# Nanobody swaps against a PemK/MazF family toxin: questions and answers

The target is a type II toxin-antitoxin system toxin of the PemK/MazF family, from Planctomycetota.

Target sequence: MPSTTTCKTGDVVLVRFPFTDLTTHKRRPVLVVSPNEFSARHGDIVIVPLTSRAQGREFQLDKWREAGLINPTWLKALIATVAESLVEKRLGSLHPKDEGKVASVLGTLIEAKFIG

Starting nanobody, the first reference, numbered sequentially along the chain: EVQLQASGGGLVQAGGSLRLSCAASGRTISEDSNAWFRQAPGKEREFVTAIRGNGNYISYTDSVKGRFTISRDNAKNTVYLEMNSLKPEDTAVYYCATSDEGWWTDFVEEDDFDYWGQGTQVTVSS

In silico complex, binder last:
């Protein structure tokens, strides 16, 4: 039985995203923000994509190297659900010092009245 | 339309030097990651060198380290490969490539790059 990569909250993982043309399979780092039980029950993860292209400073990870990344890295202001089977490799885990930035970015994506 | 035009190849004797150019159009490459790959006859295309978008990290395959230098001129939207101390085993078609992100692991792969030049032949004779 093939082993499924098990992702945990805060993991930084490499996935291959289909772009709109479905022919581009670039490897892209993402941050897992879903609870562990969500992944265990659904076979999916909720992620925030990461990028090496500069965004605003409020999106920049201060401890990107400690998280297993090899580029200065920014959070994208985007949230998505992807199949856990798309995870190619675990690079590391978000450093605790950057958790506040992630919380701020997530707070800008979802209206507070829809969080119960 | 994005195009990469590789040039500067030719025939050179072992120990010689050559400078390759890769001029980009249809896209500003100053924030891209840029790379050179090469393919010798009968072999798979292999990584030679890459530079990340802000220029703060450069990777070289071991066999060219110390002999080859990647650089770019953002005003000319052009990437260069300076090749010194050339050896017969450097004979190959050299391809330039670019991507908006580049690579994320210790190994640079062809799949990390979106746009490719047509290649330029480098032949190093004994």

The structures here are computed, and every effect on binding is a model's prediction, not a laboratory measurement.

1. Is the interaction with the target likely to be reinforced by R52N/E101G/T105E/D112R? No, it is likely undermined, and by a large margin. In the reference, the binder's Arg52 (CDR2) hydrogen-bonds to target Asn71. In CDR3, Glu101 hydrogen-bonds to target Thr51 and Ser52, Asp112 forms a salt bridge with target Arg27, and Thr105 makes only glancing contact. The mutant has no reliably modelled pose, so its new contacts can't be read. One plausible problem is that D112R sets a positive charge where an acid had faced an arginine, but the four swaps can't be separated. The reference stays.

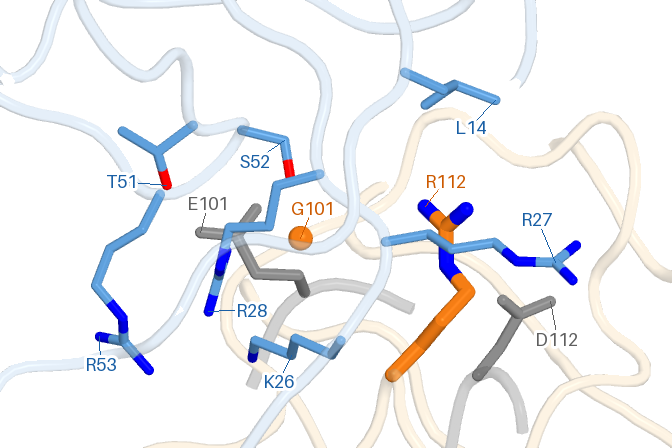
Close-up of E101G and D112R, with the old side chains in gray, the new ones in orange and target residues, including Arg27, Thr51 and Ser52, in blue. Dashes in these pictures mark polar contacts in a single prediction; some don't hold up in repeat predictions, and the text doesn't count them.

2. Is E101Y a neutral change as far as binding goes? No, it's predicted to be detrimental. Glu101 sits in CDR3, where its side chain hydrogen-bonds to target Thr51 and Ser52, including the backbone of Ser52, and rests against Thr51. The model can't place the tyrosine mutant with confidence, so what replaces those contacts is unknown. Tyrosine is bulkier and carries no negative charge, which may make it a poor stand-in for glutamate here. The reference is unchanged.

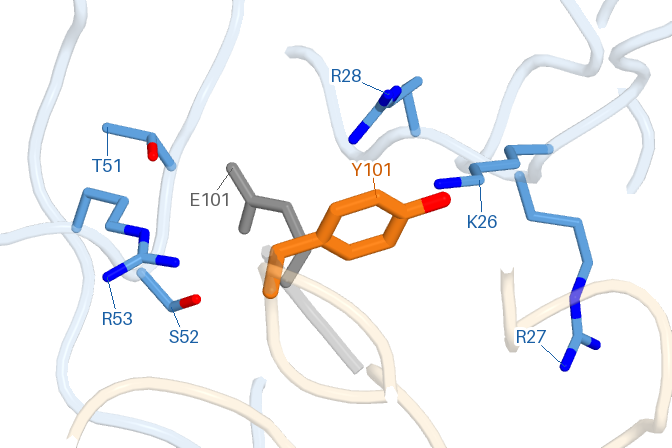
Close-up of E101Y, with target residues Thr51, Ser52 and Arg53 among those drawn.

3. If I introduce D111S, does binding go down? No, it's predicted to go up. Asp111, in CDR3, only grazes target Arg16 and Lys26 in the reference. Ser111 hydrogen-bonds to Arg16, and the binder's Thr105 gains a hydrogen bond to target Arg27. Giving up an acid beside basic residues looks unpromising, yet a small polar side chain seems able to make the better contact here. D111S is carried forward, and this mutant becomes the reference.

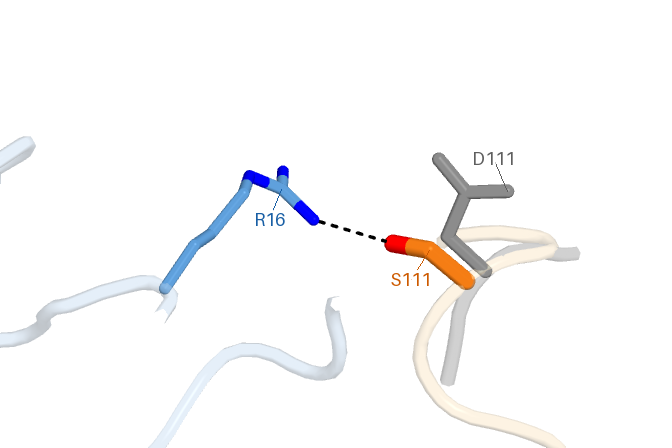
Close-up of D111S beside target Arg16.

4. Is the interaction with the target likely to be reinforced by W103F? Yes, it is likely reinforced. In the reference, Trp103 (CDR3) touches the target through its backbone, which hydrogen-bonds to Asn71. Phe103 instead lays its ring against target Ile70, a natural match between two hydrophobic side chains. In CDR2, Tyr57 also comes to rest on Ile70, while Arg52 and Asn54 gain hydrogen bonds to target Ser52. Asp100 gives up its contacts with Lys26 and the backbone bond to Arg53, so the gain comes with some rearrangement. W103F joins D111S in the new reference.

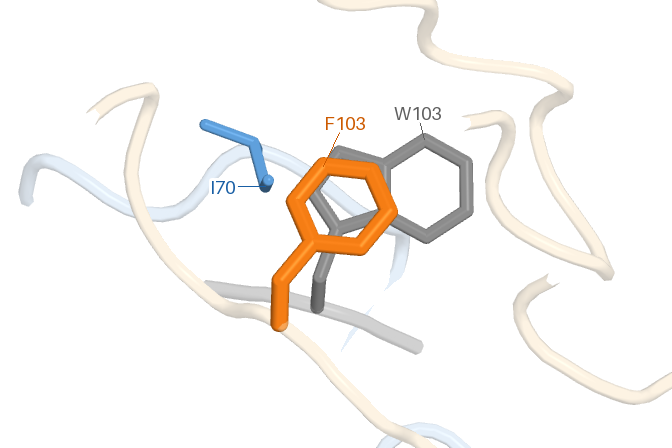
Close-up of W103F beside target Ile70.

5. Is E31Y/D100Y/F103K/S111E a neutral change as far as binding goes? No, it's predicted to be strongly detrimental. In the reference, Glu31 (CDR1) and Asp100 (CDR3) both form salt bridges with target Arg53, Phe103 rests on Ile70, and Ser111 hydrogen-bonds to Arg16. No trustworthy pose emerges for the mutant. Replacing two acids that face an arginine with uncharged tyrosines probably costs attraction, though the blame can't be divided among the four swaps. The reference stays.

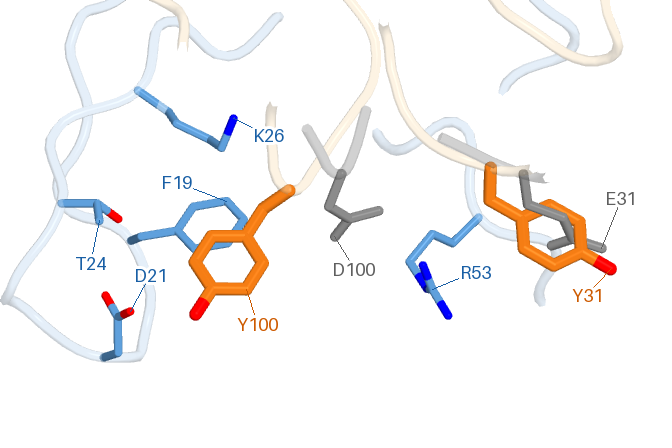
Close-up of D100Y and E31Y, with target residues Lys26 and Arg53 among those drawn.

6. If I introduce D100I, does binding go down? Yes, it's expected to drop. Asp100, in CDR3, holds target Arg53 through a salt bridge. Ile100 still lies against Arg53, but only as a greasy surface, and the binder's Asn54 loses its hydrogen bond to the backbone of Ser52. The likely reason is that isoleucine has no polar group to offer a charged arginine. The reference keeps Asp100.

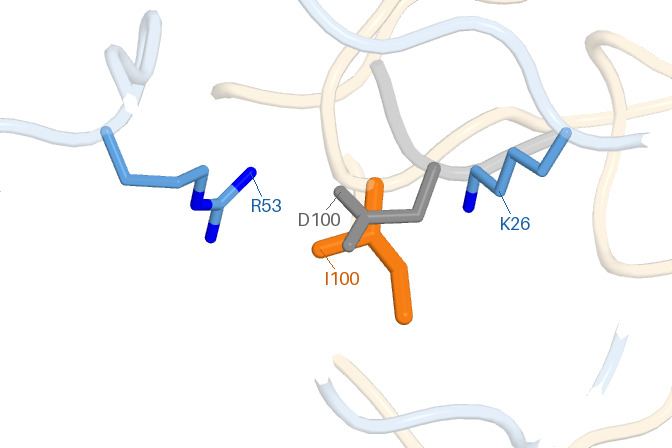
Close-up of D100I, with target residues Lys26 and Arg53.

7. Is the interaction with the target likely to be reinforced by D32N? No, it is likely undermined. Asp32, in CDR1, forms a salt bridge with target Arg53, whereas Asn32 has no lasting contact with the target. The neighbouring Glu31 loses its own salt bridge with Arg53 as well. Glu101 picks up a salt bridge with target Arg28, but that doesn't appear to make up the difference. Asparagine is close to aspartate in size, so the missing charge is the likeliest cause. The reference is unchanged.

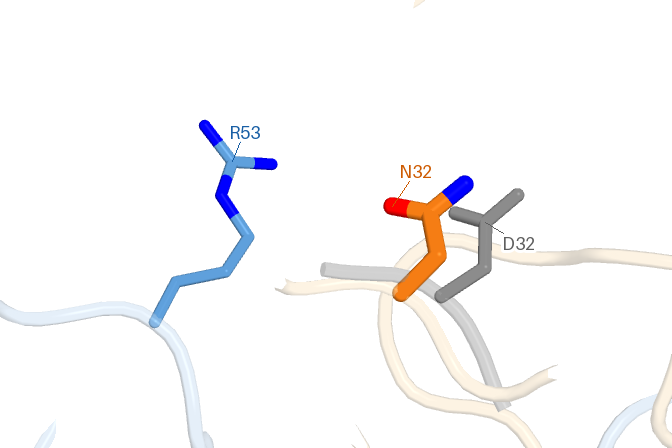
Close-up of D32N beside target Arg53.

8. Is G53L/N56D/D100E/T105D a neutral change as far as binding goes? No, it's predicted to be strongly detrimental. In CDR2, Leu53 merely brushes target Ser52, and position 56 has no steady contact before or after. In CDR3, Glu100 keeps the salt bridge with Arg53, and Asp105 trades Thr105's packing against Lys89 for salt bridges with Arg27 and Lys89. Elsewhere, Glu31 loses its salt bridge with Arg53, and Asn54 its bond to the backbone of Ser52. These contacts don't account for so large a fall or show which swap is to blame. The reference stays.

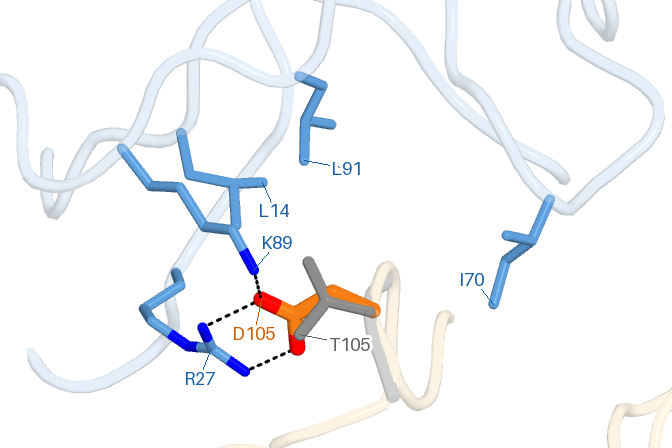
Close-up of T105D, with target residues Arg27 and Lys89 among those drawn.

9. If I introduce Y57I, does binding go down? Yes, it's predicted to drop. Tyr57, in CDR2, rests against target Ile70, while Ile57 settles on Asn71 instead. Phe103 also loses its hold on Ile70, and Asp100 exchanges its salt bridge with Arg53 for one with Lys26. Isoleucine is smaller and has no ring, so it probably covers this hydrophobic patch less well. The reference keeps Tyr57.

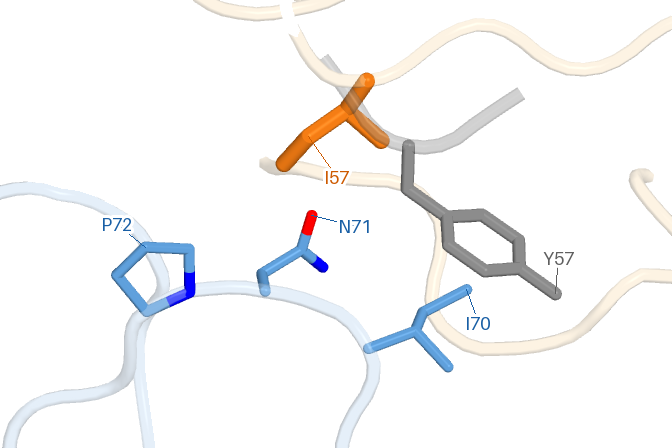
Close-up of Y57I, with target residues Ile70, Asn71 and Pro72.

10. Is the interaction with the target likely to be reinforced by N54D/E109Q/S111T/D112E? No, it is likely undermined, and severely. In CDR2, Asn54 hydrogen-bonds to the backbone of target Ser52 and, through its own backbone, to Asn71; Asp54 holds neither. In CDR3, Glu109 has salt bridges with Arg16 and Arg27, while Gln109, being neutral, keeps only a hydrogen bond to Arg16 and packing against Arg27. Thr111 loses Ser111's hydrogen bond to Arg16, and Glu112 preserves Asp112's salt bridge with Arg27. The lost charge at 109 may contribute, but the swaps were made together. The reference stays.

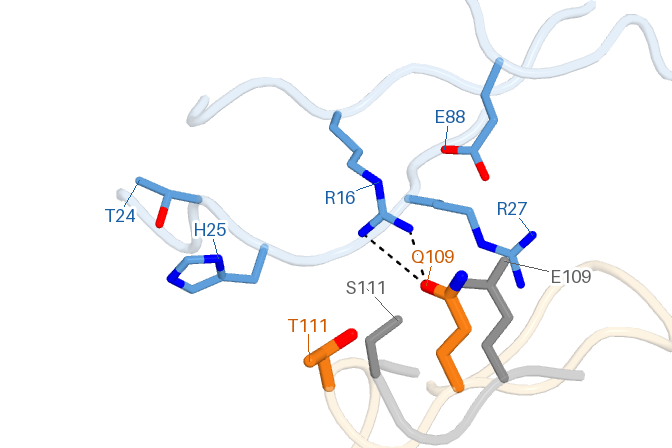
Close-up of E109Q and S111T, with target residues Arg16 and Arg27 among those drawn.

11. Is W104L a neutral change as far as binding goes? No, it's predicted to be strongly detrimental, and here a single swap is responsible. Trp104, in CDR3, lies across target Leu14, Pro29, Thr51, Ser52 and Leu69. Leu104 still touches Pro29, Thr51 and Ser52, and adds Leu50, Asn71 and Thr73, but it loses Leu14 and Leu69. The list of neighbours hardly shrinks, so the likelier cost is the smaller side chain, which has less surface to bury. The reference keeps Trp104.

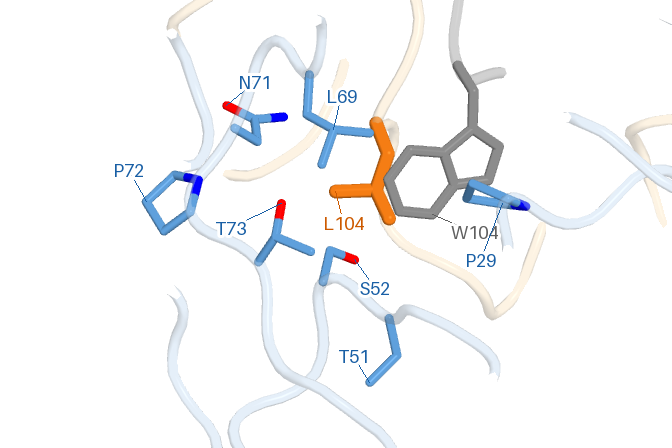
Close-up of W104L, with target residues Pro29, Thr51, Ser52 and Leu69 among those drawn.

12. If I introduce R52V/N56D/T105D/F107N, does binding go down? No, it's predicted to go up. In CDR2, Val52 gives up Arg52's hydrogen bond to target Ser52 but still rests on Ile70 and Asn71, and Asp56 gains a salt bridge with Arg65. In CDR3, Asp105 forms salt bridges with Arg27 and Lys89, and residue 107 keeps its backbone hydrogen bond to Arg27. Added acids facing basic residues probably help, although no one swap can claim the gain. All four are carried forward with D111S and W103F in the new reference.

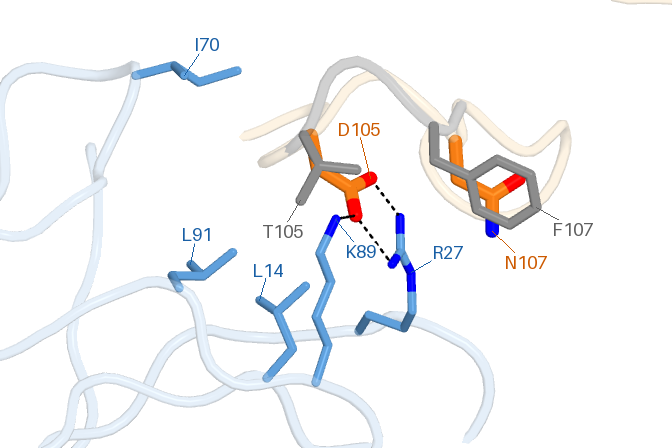
Close-up of T105D and F107N, with target residues Arg27 and Lys89 among those drawn.

13. Is the interaction with the target likely to be reinforced by S99A/D100E/E101D/F103R? No, it is likely undermined, by a large margin. All four positions are in CDR3. Ala99 loses Ser99's hydrogen bond to target Lys26, and Glu100 loses Asp100's salt bridge with Arg53. Asp101 still hydrogen-bonds to Thr51, and Arg103 still reaches Ile70 and Asn71. In CDR2, Asp56 loses its salt bridge with Arg65. Fewer charge pairings may be part of the cause, but the swaps can't be told apart. The reference stays.

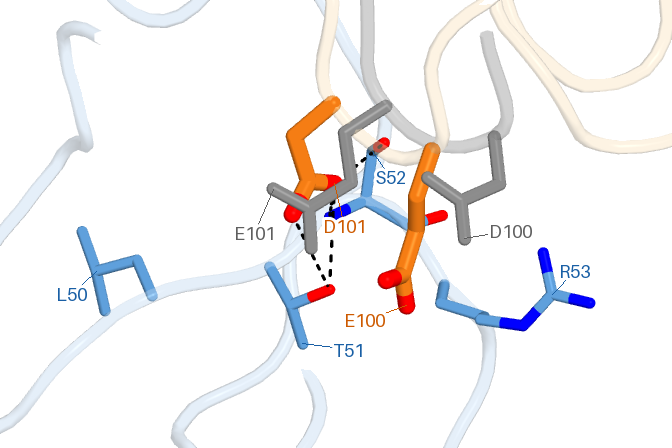
Close-up of E101D and D100E, with target residues Thr51, Ser52 and Arg53 among those drawn.

14. Is D100S a neutral change as far as binding goes? Yes, it's predicted to be about neutral. Asp100 rests against target Arg53 and forms a salt bridge with it. Ser100 loses the salt bridge but stays against Arg53, and its backbone gains a hydrogen bond to Ser52. That new bond may offset the lost charge pairing. With no clear gain, the reference keeps Asp100.

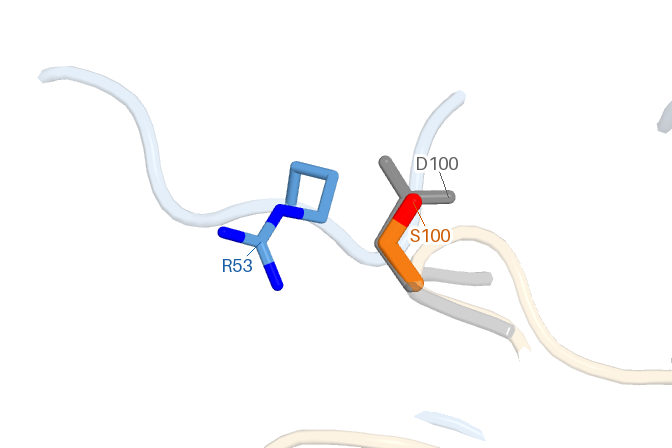
Close-up of D100S beside target Arg53.

15. If I introduce S33I, does binding go down? Yes, it's predicted to drop sharply. Position 33, in CDR1, scarcely meets target Asn71 with either residue, so its direct contacts don't explain the result. The changes lie elsewhere: in CDR2, Val52 loses Ile70, Asn54 loses Pro72, and Asp56 loses its salt bridge with Arg65. Isoleucine's extra bulk may disturb the neighbouring loop. The reference stays.

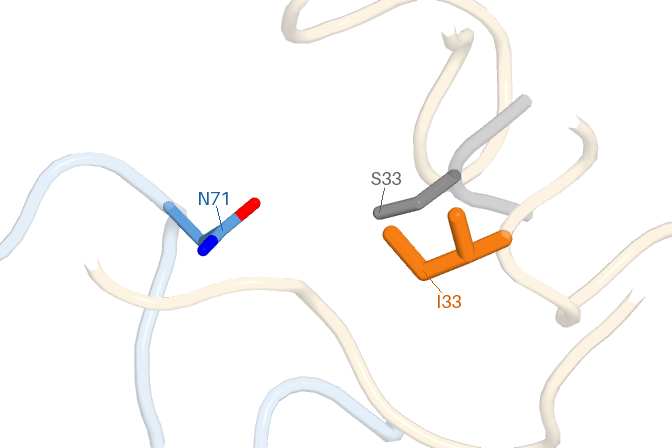
Close-up of S33I beside target Asn71.

The overall best is therefore the mutant from the twelfth question, which carries R52V, N56D, W103F, T105D, F107N and D111S. It is predicted to bind far better than the starting nanobody.

Best design: EVQLQASGGGLVQAGGSLRLSCAASGRTISEDSNAWFRQAPGKEREFVTAIVGNGDYISYTDSVKGRFTISRDNAKNTVYLEMNSLKPEDTAVYYCATSDEGFWDDNVEESDFDYWGQGTQVTVSS

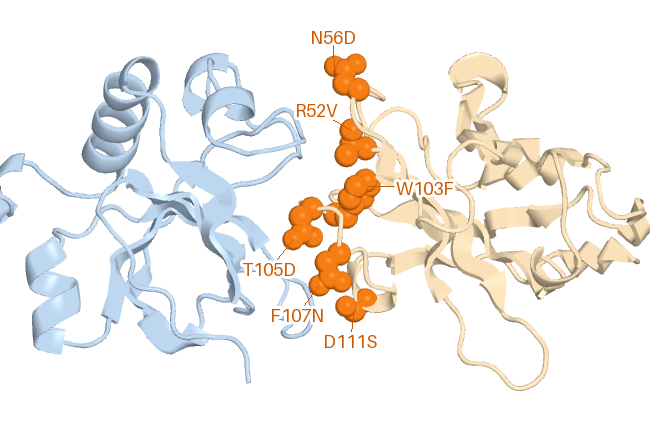
The whole complex, with the target in pale blue, the binder in pale orange and the side chains that differ from the start as orange spheres.

What does this target want from a binder? The predictions favor a hydrophobic core ringed by acids. At the core, position 104 needs a large aromatic: tryptophan spans Leu14, Pro29 and Leu69, and leucine costs a great deal. Tyrosine at 57 and phenylalanine at 103 suit Ile70; isoleucine at 57 is worse, and lysine or arginine at 103 appears only in failing combinations.

Around that core, the target's basic residues favor acids, but position by position. Aspartate at 32 is preferred to asparagine, and glutamate at 101 to tyrosine. Position 100 accepts aspartate or serine, but not isoleucine. Aspartates at 56 and 105 belong to the best design, yet both also appear in a failing combination, so their separate value is unproven. Glutamate at 109 is worth keeping, though its neutral replacement was tried only alongside other swaps. Nor is more acid always better, since serine beats aspartate at 111.

What the predictions warn against is a greasy side chain at 100, a smaller one at 104 and added bulk at 33, even though 33 hardly touches the target. Reversing the charge at 112, opposite Arg27, also looks unwise, but that swap was never tested alone.